Antibody mutations against RsfS

The target is ribosomal silencing factor RsfS from Bacteroidota: MTALSSKNKTTTLEEAIVDGLLEKKGKDAVIMDFSKMQNIAFERFIICSGSSTTQVNAIADAIIDSTITQCKEKPWHTEGRNNAEWILLDYGNIVVHIFLPEKREFYKLEDLWADAIMKPIEER

The starting antibody Fv, with its heavy (H:) and light (L:) chains each numbered sequentially, is: VH: QVQLQQSDAELVKPGASVKISCKASGYTFTKNEMHWAKQKPEQGLEWIGYIDPSNDKTKYNEKFKGKATLTADKSSSTAYMQLNSLTSEDSAVYFCKRNTLSHWGQGTTLTVSS VL: DIQMTQSPASLSVSVGETVTITCRASENVDHLLAWYQQKQGKSPQLLVYAAYLPGDGVPSRFSGSGSGTQYSLKINSLQSEDFGSYYCQHQDDPPFTFGGGTRLEIK

Folding the sequences together gives this model.
């Protein structure tokens, strides 16, 4: 079975999310890995920025389209679509956060879990 | 580990001033705002304001302008809140807090007694 | 300023019961809302942020919900360690006001 020939989980949810955010040019993207921490309801955050509320919404749409197309997953919960200053997409074990840069800097969500492993996502 | 260690309880007379300290460790002090909150017994929490230690910019709840002054000392990784012209209404527990979502100090009890 | 109206002010309940605490914001805060637990003589601790995401180490019996101006904290199958005070706080525009609090007591 090849990664491209099956509609079953040949592309991981993480990979599909990253593909989506890069398609709409999400910036400063990072993965926060919580797998070594106890009593955490989620395994990872994926965090990126969009330069405008329009782009923040477009990134969210691209992620959702990518995860549906590539691995038949959709978020079971979303928040923040109306204002689009901070959108979150909750896939269960992965939570995606899409910010305007000023909101990302103000909340500094990355700093809440000092022990999380930070993995930058390289642009393509 | 992130830790915010506040100064000891204070007993002061009306009209005096007090300066409460909040020493930070376990993170880069200048990368997060320091927020302050007030809690009176049997009452809720009130947000006082914050200071950004990297540039000393402050934002205050209007209720506390003139009452509270927020400062920070980068060299000691310590934030300060000065409370002026104390009255019995200022008797409360005061907390420092790293940014909007993170860690709280242990609280400093201020008693203003006649 | 955005006003937070929290209800009820107090509850007397038994271990094992399910409780719901509500907060109403005077303006849309668009999921920028946190819930805190405070035990007697202690600092508040984050339970929920972004209206529904659990904080670090928070048991699954705590859940947040809501959007716009209406938000709730639900505690399923209450444990003895859950008694104390609960506060909401919006985190939209300063001042970042708190709700008036809910004291949860043993029945």
């Amino acid at each position: 079975m090849t990664a491209l020939s099956s509609k079953n989980k040949t592309t991981t949810l993480e990979e599909a999310i990253v593909d989506g955010l890069l398609e709409k040019k999400g910036k400063d993207a990072v993965i926060m890995d919580f797998s070594k921490m106890q009593n955490i309801a989620f395994e990872r955050f994926i965090i990126c920025s969009g330069s405008s509320t329009t782009q923040v919404n477009a990134i969210a749409d691209a992620i959702i389209d990518s995860t549906i197309t590539q691995c038949k997953e959709k978020p079971w919960h979303t928040e923040g679509r109306n204002n689009a200053e901070w959108i979150l997409l909750d896939y269960g074990n992965i939570v995606v956060h899409i910010f305007l840069p000023e909101k990302r800097e103000f909340y500094k969500l990355e700093d809440l879990w000092a022990d999380a492993i930070m993995k930058p996502i390289e642009e393509r | 580990q992130v830790q915010l260690q506040q100064s000891d309880a204070e007993l002061v007379k009306p009209g005096a001033s007090v300066k409460i300290s909040c020493k930070a460790s376990g993170y880069t002090f200048t990368k997060n705002e320091m927020h302050w909150a007030k809690q009176k017994p049997e009452q809720g929490l009130e947000w006082i304001g914050y200071i950004d230690p990297s540039n000393d910019k402050t934002k205050y709840n209007e209720k506390f302008k003139g009452k509270a002054t927020l400062t920070a000392d980068k060299s000691s990784s310590t934030a300060y809140m000065q409370l002026n012209s104390l009255t019995s209404e200022d008797s409360a527990v005061y907390f420092c807090k790293r940014n909007t979502l993170s860690h709280w100090g242990q609280g400093t009890t201020l008693t203003v007694s006649s | 300023d955005i006003q937070m109206t929290q209800s009820p002010a107090s509850l007397s309940v038994s271990v094992g019961e399910t409780v719901t605490i509500t907060c109403r914001a005077s303006e849309n805060v668009d999921h920028l809302l946190a819930w805190y637990q405070q035990k007697q003589g202690k600092s508040p601790q984050l339970l929920v942020y972004a209206a529904y995401l659990p904080g670090d180490g928070v048991p699954s019996r705590f859940s947040g919900s809501g959007s716009g101006t209406q938000y709730s904290l639900k505690i399923n199958s209450l444990q003895s360690e859950d008694f104390g005070s609960y506060y909401c706080q919006h985190q939209d525009d300063p001042p970042f006001t708190f709700g008036g609090g809910t004291r949860l007591e043993i029945k």

All structures and binding effects here are computational predictions, not experimental measurements.

If the L:A50H candidate were made, would it lose grip on the target?

Prediction: Yes, its grip would loosen. L:Ala50, in CDR-L2, rests against target Trp86. The histidine version yields no reliable pose, so its contacts are unknown, but a bulky, polar ring may not fit where a methyl group meets the tryptophan. The starting design remains the current lead.

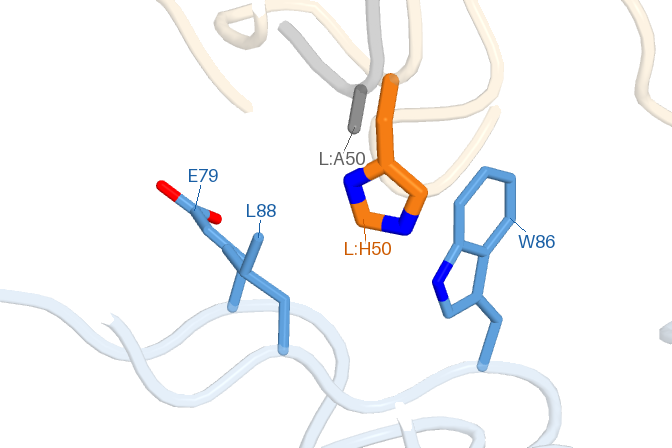
L:A50H beside target Glu79, Trp86 and Leu88, with the old side chain gray, the new one orange and the target's residues blue. In every panel, a dashed line is a polar contact in that particular model; the text follows the consensus of the predictions, so the two can differ.

What is the consequence of L:N28H+L:P54R for target engagement?

Prediction: Probably no change in engagement. L:Asn28 in CDR-L1 has no consistent contact with the target, while L:Pro54 in CDR-L2 lies against target Phe42. Neither replacement can be placed with confidence, so there are no contacts to explain the tie. The pair is dropped.

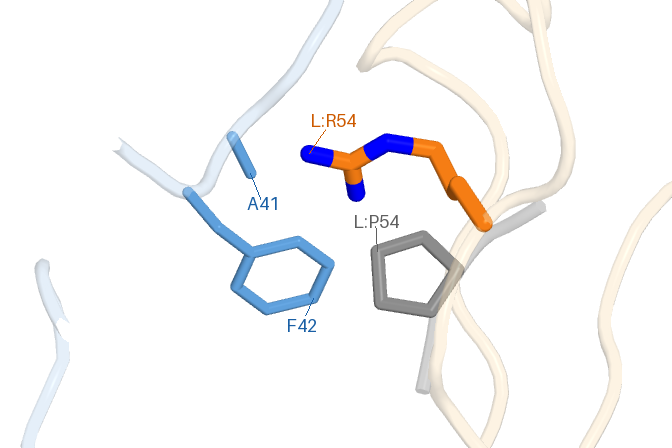
L:P54R near target Ala41 and Phe42.

If the binder carried L:D30E, would its binding to the target get stronger?

Prediction: Yes, it would get stronger. L:Asp30 in CDR-L1 touches and hydrogen-bonds to target Asn83. Glutamate bonds instead to the backbone of target Gly80, in the same loop. The charge is unchanged, so the extra methylene plausibly lets the carboxylate reach a better partner. Elsewhere, L:Leu53 trades target Leu88 for Phe45. This candidate becomes the current lead.

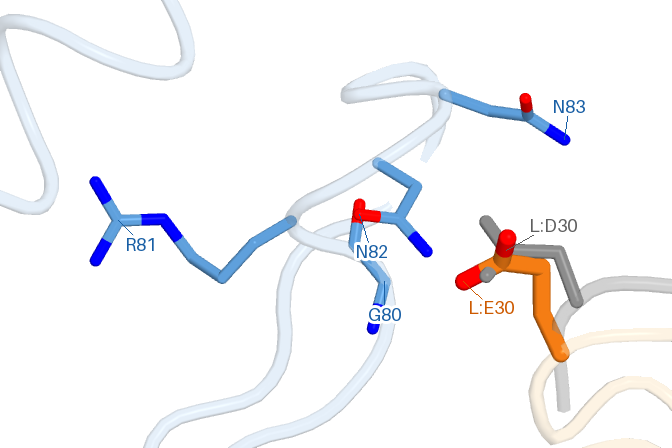
L:D30E beside target Gly80, Arg81, Asn82 and Asn83.

Is the H:N99D candidate going to bind the target worse?

Prediction: Yes, worse. H:Asn99 in CDR-H3 only grazes target Phe106 and Lys108, as does the aspartate. H:Lys31 gains a salt bridge to target Asp111, so the contacts do not explain the decline. One possibility is that the new charge is partly shielded from water without finding a firm partner. The asparagine stays.

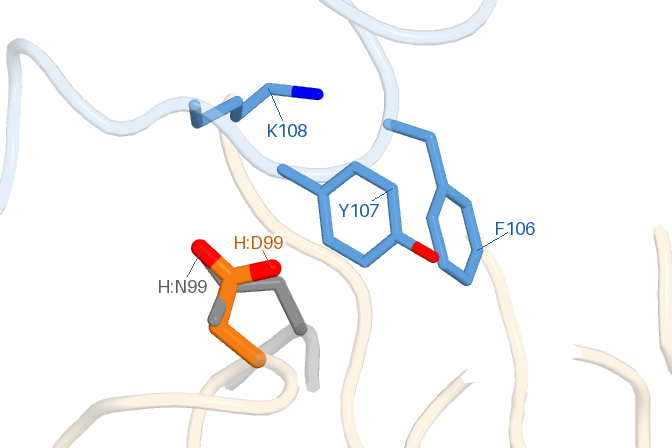
H:N99D near target Phe106, Tyr107 and Lys108.

Is binding to the target enhanced by L:L32M+L:D92Y?

Prediction: Yes, enhanced. Methionine at L:32 in CDR-L1 keeps the leucine's contacts with target Trp86 and Tyr107 and also reaches Lys103. In CDR-L3, L:Asp92 only brushes the target, whereas L:Tyr92 hydrogen-bonds to target Asn83 and, through its backbone, to Lys103.

The change also removes a negative charge that sits close to target Glu85 in the starting design, which may relieve repulsion. Neither mutation can be credited alone, and both enter the current lead.

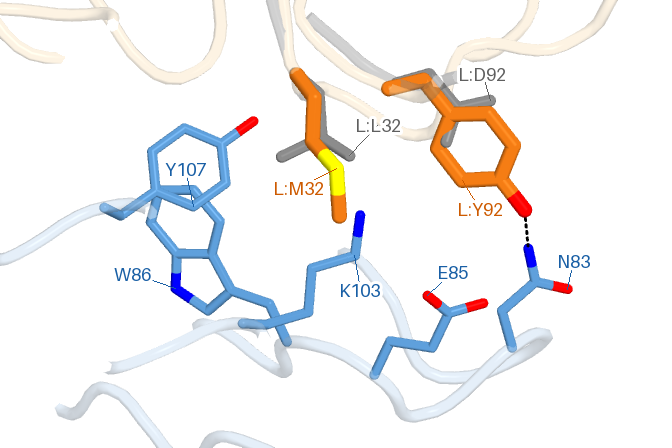
L:L32M+L:D92Y among target Asn83, Glu85, Trp86, Lys103 and Tyr107.

Is H:T100I+H:L101Y an improvement on the current lead?

Prediction: No, roughly equal. Both positions are in CDR-H3. H:Thr100 leans on target Phe106, and isoleucine extends that contact to Tyr107. Tyrosine at H:101 keeps the leucine's packing against target Tyr107 and Leu112 and adds a hydrogen bond to the Tyr107 backbone. However, L:Gln91 stops packing against Tyr107, so the larger side chains may merely redistribute contact around one residue. Neither is kept.

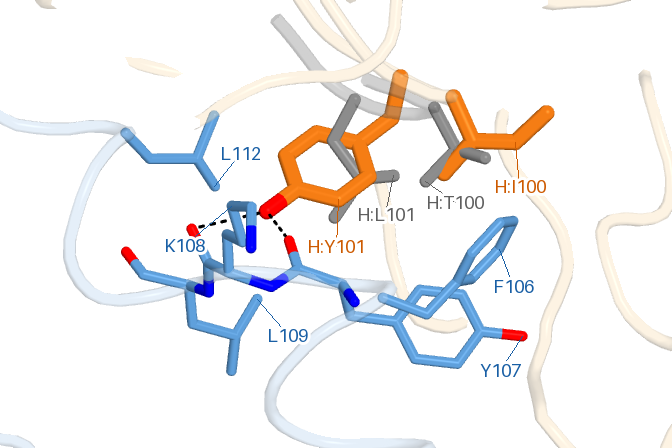
H:T100I+H:L101Y beside target Phe106, Tyr107, Lys108, Leu109 and Leu112.

Would a candidate with H:L101P+L:Y52W lose grip on the target?

Prediction: No, its grip stays about the same. Proline at H:101 keeps target Leu112 but exchanges Tyr107 for Asp111. In CDR-L2, L:Tyr52 lies across target His77, Leu88 and Asp90, and tryptophan gives up His77 for Val95.

The whole pose shifts. H:Tyr50 and H:Thr100 leave target Phe106, while other contacts form, including a hydrogen bond from L:Tyr49 to the target's Tyr107 backbone. Gains and losses appear to cancel, and the current lead stands.

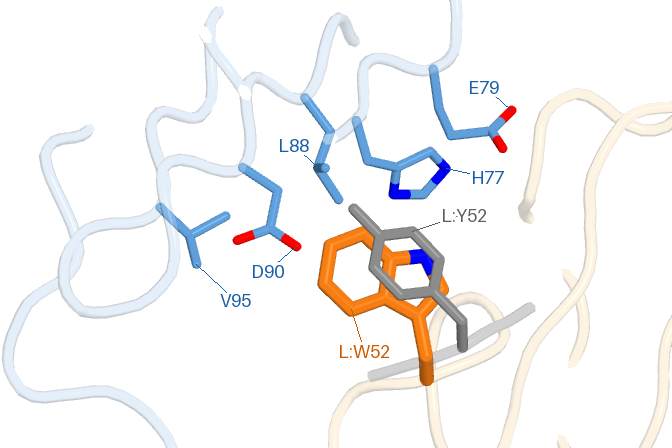
L:Y52W near target His77, Glu79, Leu88, Asp90 and Val95.

How does L:M32V+L:Y52R affect target engagement?

Prediction: Probably stronger engagement. Valine at L:32 loses target Lys103 but retains Trp86 and Tyr107. Arginine at L:52 gives up the tyrosine's packing on target Leu88 and Asp90, instead hydrogen-bonding to His77 and forming a salt bridge with Glu79. L:Leu53 picks up target Phe42 and Phe45, although H:Leu101 and L:Gln91 lose packing on Tyr107 and L:Tyr92 loses its bond to Lys103.

A long, positive side chain suits this acidic stretch of the target's strands and is a plausible source of the gain, but the two mutations are not tested separately. Both join the current lead.

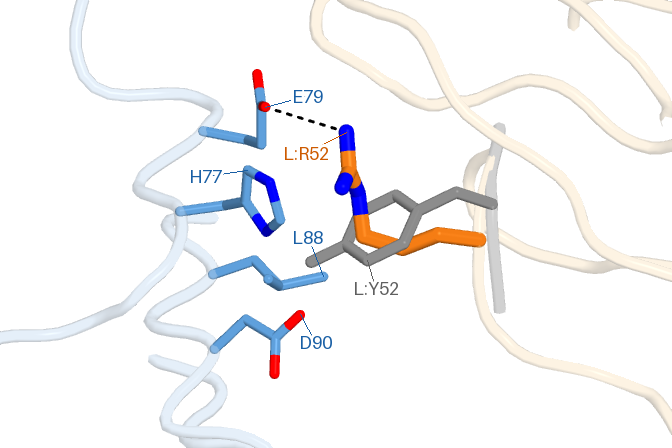
L:Y52R beside target His77, Glu79, Leu88 and Asp90.

If the binder carried H:R98Y+L:F96L, would it bind the target more strongly?

Prediction: No, it would weaken sharply. H:Arg98 in CDR-H3 forms a salt bridge with target Asp111, which the uncharged tyrosine hardly reaches. L:Phe96 in CDR-L3 rests on target Phe106, and the smaller leucine holds no lasting contact. A new salt bridge from H:Glu33 to target Lys108 does not appear to compensate. With a charge pair and an aromatic contact lost together, this candidate cannot show which matters more. It is set aside.

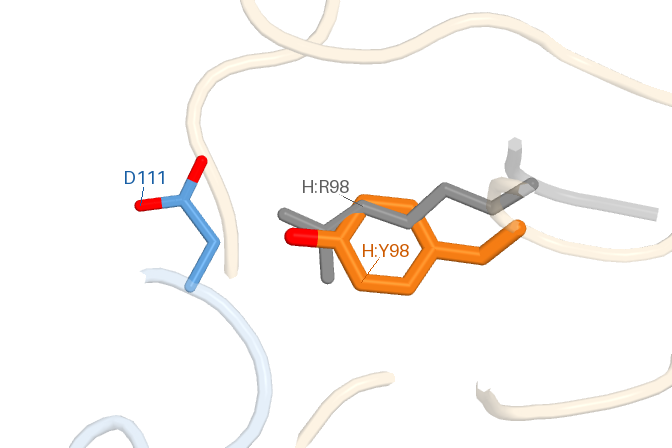
H:R98Y near target Asp111.

Is H:Y50W going to make binding to the target worse?

Prediction: No, binding is about equal. Tyrosine and tryptophan at this CDR-H2 position both pack against target Phe106, so the larger ring finds no additional partner. Elsewhere, L:Arg52 loses its hydrogen bond to target His77 and L:Leu53 leaves Phe42, with little overall effect. Either aromatic seems adequate, and the tyrosine stays.

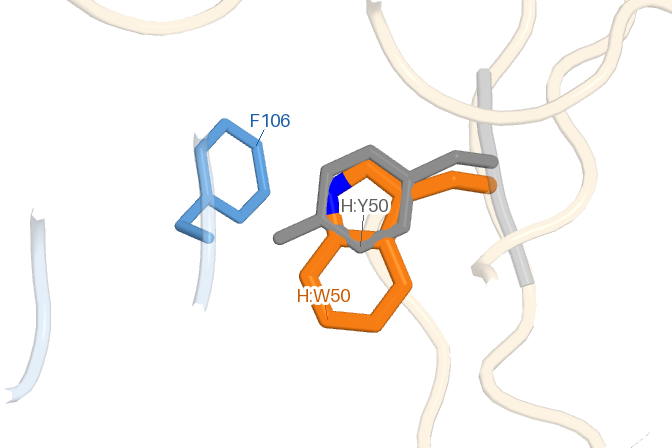
H:Y50W beside target Phe106.

Does H:K31A+L:G55N enhance binding to the target?

Prediction: No, binding is greatly diminished. H:Lys31 in CDR-H1 hydrogen-bonds to target Lys108 through its backbone, and alanine preserves that bond. At L:55 in CDR-L2, both glycine and asparagine only skim target Trp113. Yet the pose moves, and L:Arg52 loses its hydrogen bond to target His77 and its salt bridge to Glu79.

The damage may therefore be indirect. Removing a positive charge near target Asp111 or crowding CDR-L2 could each contribute, and the pair does not distinguish them. Neither mutation is carried forward.

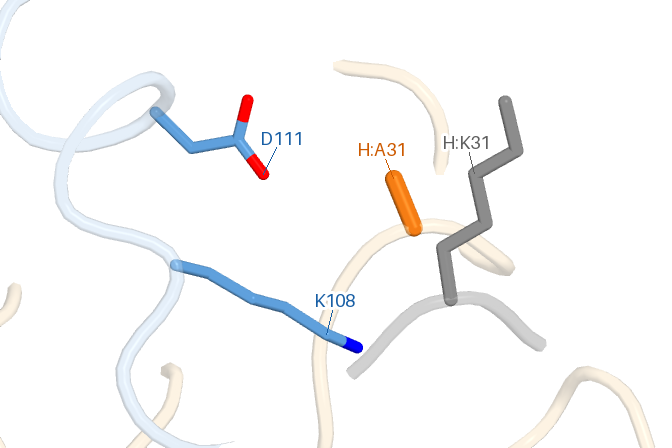
H:K31A near target Lys108 and Asp111.

Is the L:Y49V candidate an improvement on the current lead?

Prediction: Yes, a large improvement. L:Tyr49, a framework residue just before CDR-L2, touches target Leu109 and Leu112. Valine keeps both and adds Trp113. Alongside it, H:Leu101 gains target Tyr107 and Leu109, and L:Pro54 moves from target Phe42 to Ala41.

A compact, branched side chain probably fits this hydrophobic patch better than a long ring with a polar tip, letting both antibody chains settle against it. This candidate becomes the current lead.

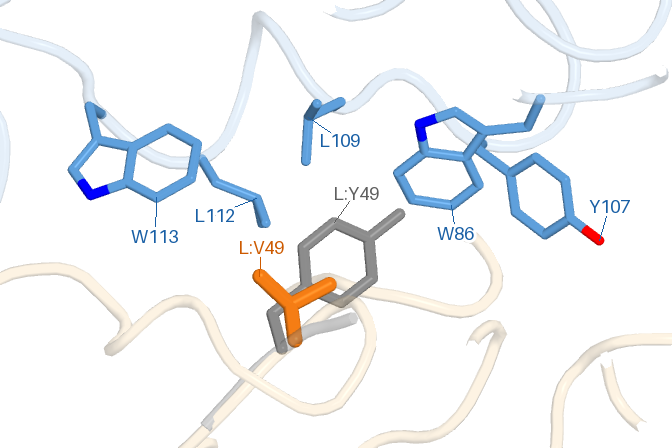
L:Y49V among target Trp86, Tyr107, Leu109, Leu112 and Trp113.

If L:G55S were introduced, would the binder lose grip on the target?

Prediction: No, its grip stays about the same. Serine, like glycine, makes only glancing contact with target Trp113, and H:Leu101 slips off target Leu109 at no clear cost. Glycine thus seems dispensable here, although tolerating serine does not clear the larger asparagine tried earlier. The current lead is unchanged.

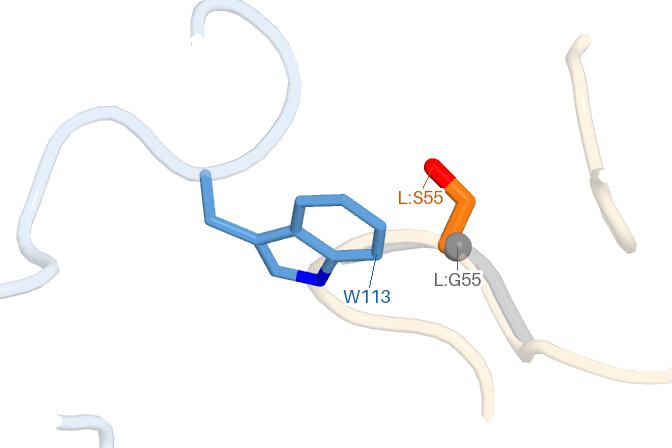
L:G55S near target Trp113.

What does L:F96L on its own do to target engagement?

Prediction: Probably no change in engagement. Leucine reduces the phenylalanine's packing on target Phe106 to a faint touch, and H:Leu101 again loses target Leu109. This tolerance suggests that H:R98Y, with its lost salt bridge, drives the earlier steep decline, although the current lead has since acquired L:Y49V. The phenylalanine is retained.

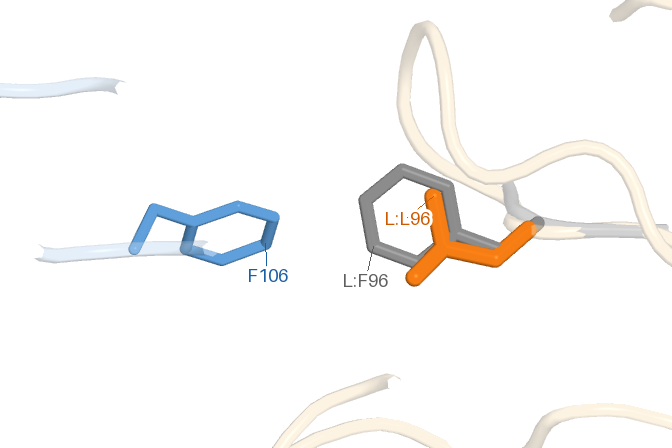
L:F96L beside target Phe106.

The best design overall is the L:Y49V candidate, which differs from the start by L:D30E+L:L32V+L:Y49V+L:Y52R+L:D92Y. It is predicted to bind far better than the starting antibody, with a confidently modelled interface.

Its sequence is: VH: QVQLQQSDAELVKPGASVKISCKASGYTFTKNEMHWAKQKPEQGLEWIGYIDPSNDKTKYNEKFKGKATLTADKSSSTAYMQLNSLTSEDSAVYFCKRNTLSHWGQGTTLTVSS VL: DIQMTQSPASLSVSVGETVTITCRASENVEHVLAWYQQKQGKSPQLLVVAARLPGDGVPSRFSGSGSGTQYSLKINSLQSEDFGSYYCQHQYDPPFTFGGGTRLEIK

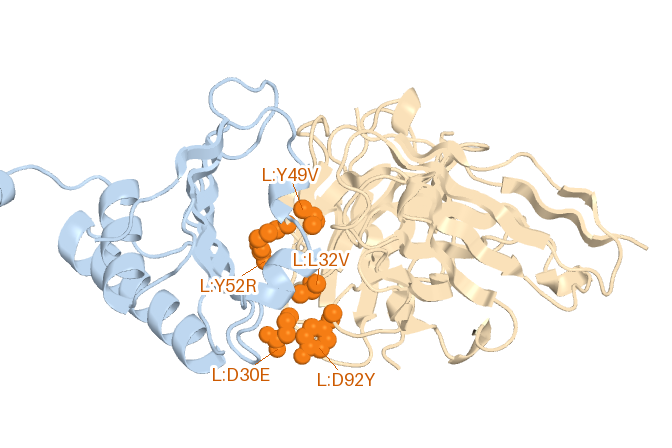
The whole final complex, with the target pale blue, the binder pale orange and the side chains that differ from the start as orange spheres.

What does this target want from a binder? The predictions favor close hydrophobic fit over bulk. Valine at L:49 and leucine at H:101 together cover target Tyr107, Leu109, Leu112 and Trp113. Target Trp86 is met by a small alanine at L:50 and an aliphatic residue at L:32. Target Phe106 is surrounded by H:Glu33, H:Tyr50, H:Thr100 and L:Phe96, and the last three tolerate some substitution without predicted gain.

Around these patches, the predictions favor well-placed polar partners: arginine at H:98 for target Asp111, arginine at L:52 for target Glu79, and glutamate at L:30 with tyrosine at L:92 for the target loop from Gly80 to Asn83. The support for both arginines and the tyrosine comes from paired mutations and is less direct.

The changes to avoid, on these predictions, are histidine at L:50, aspartate at H:99, the pair H:K31A+L:G55N and, most likely, removing the positive charge at H:98.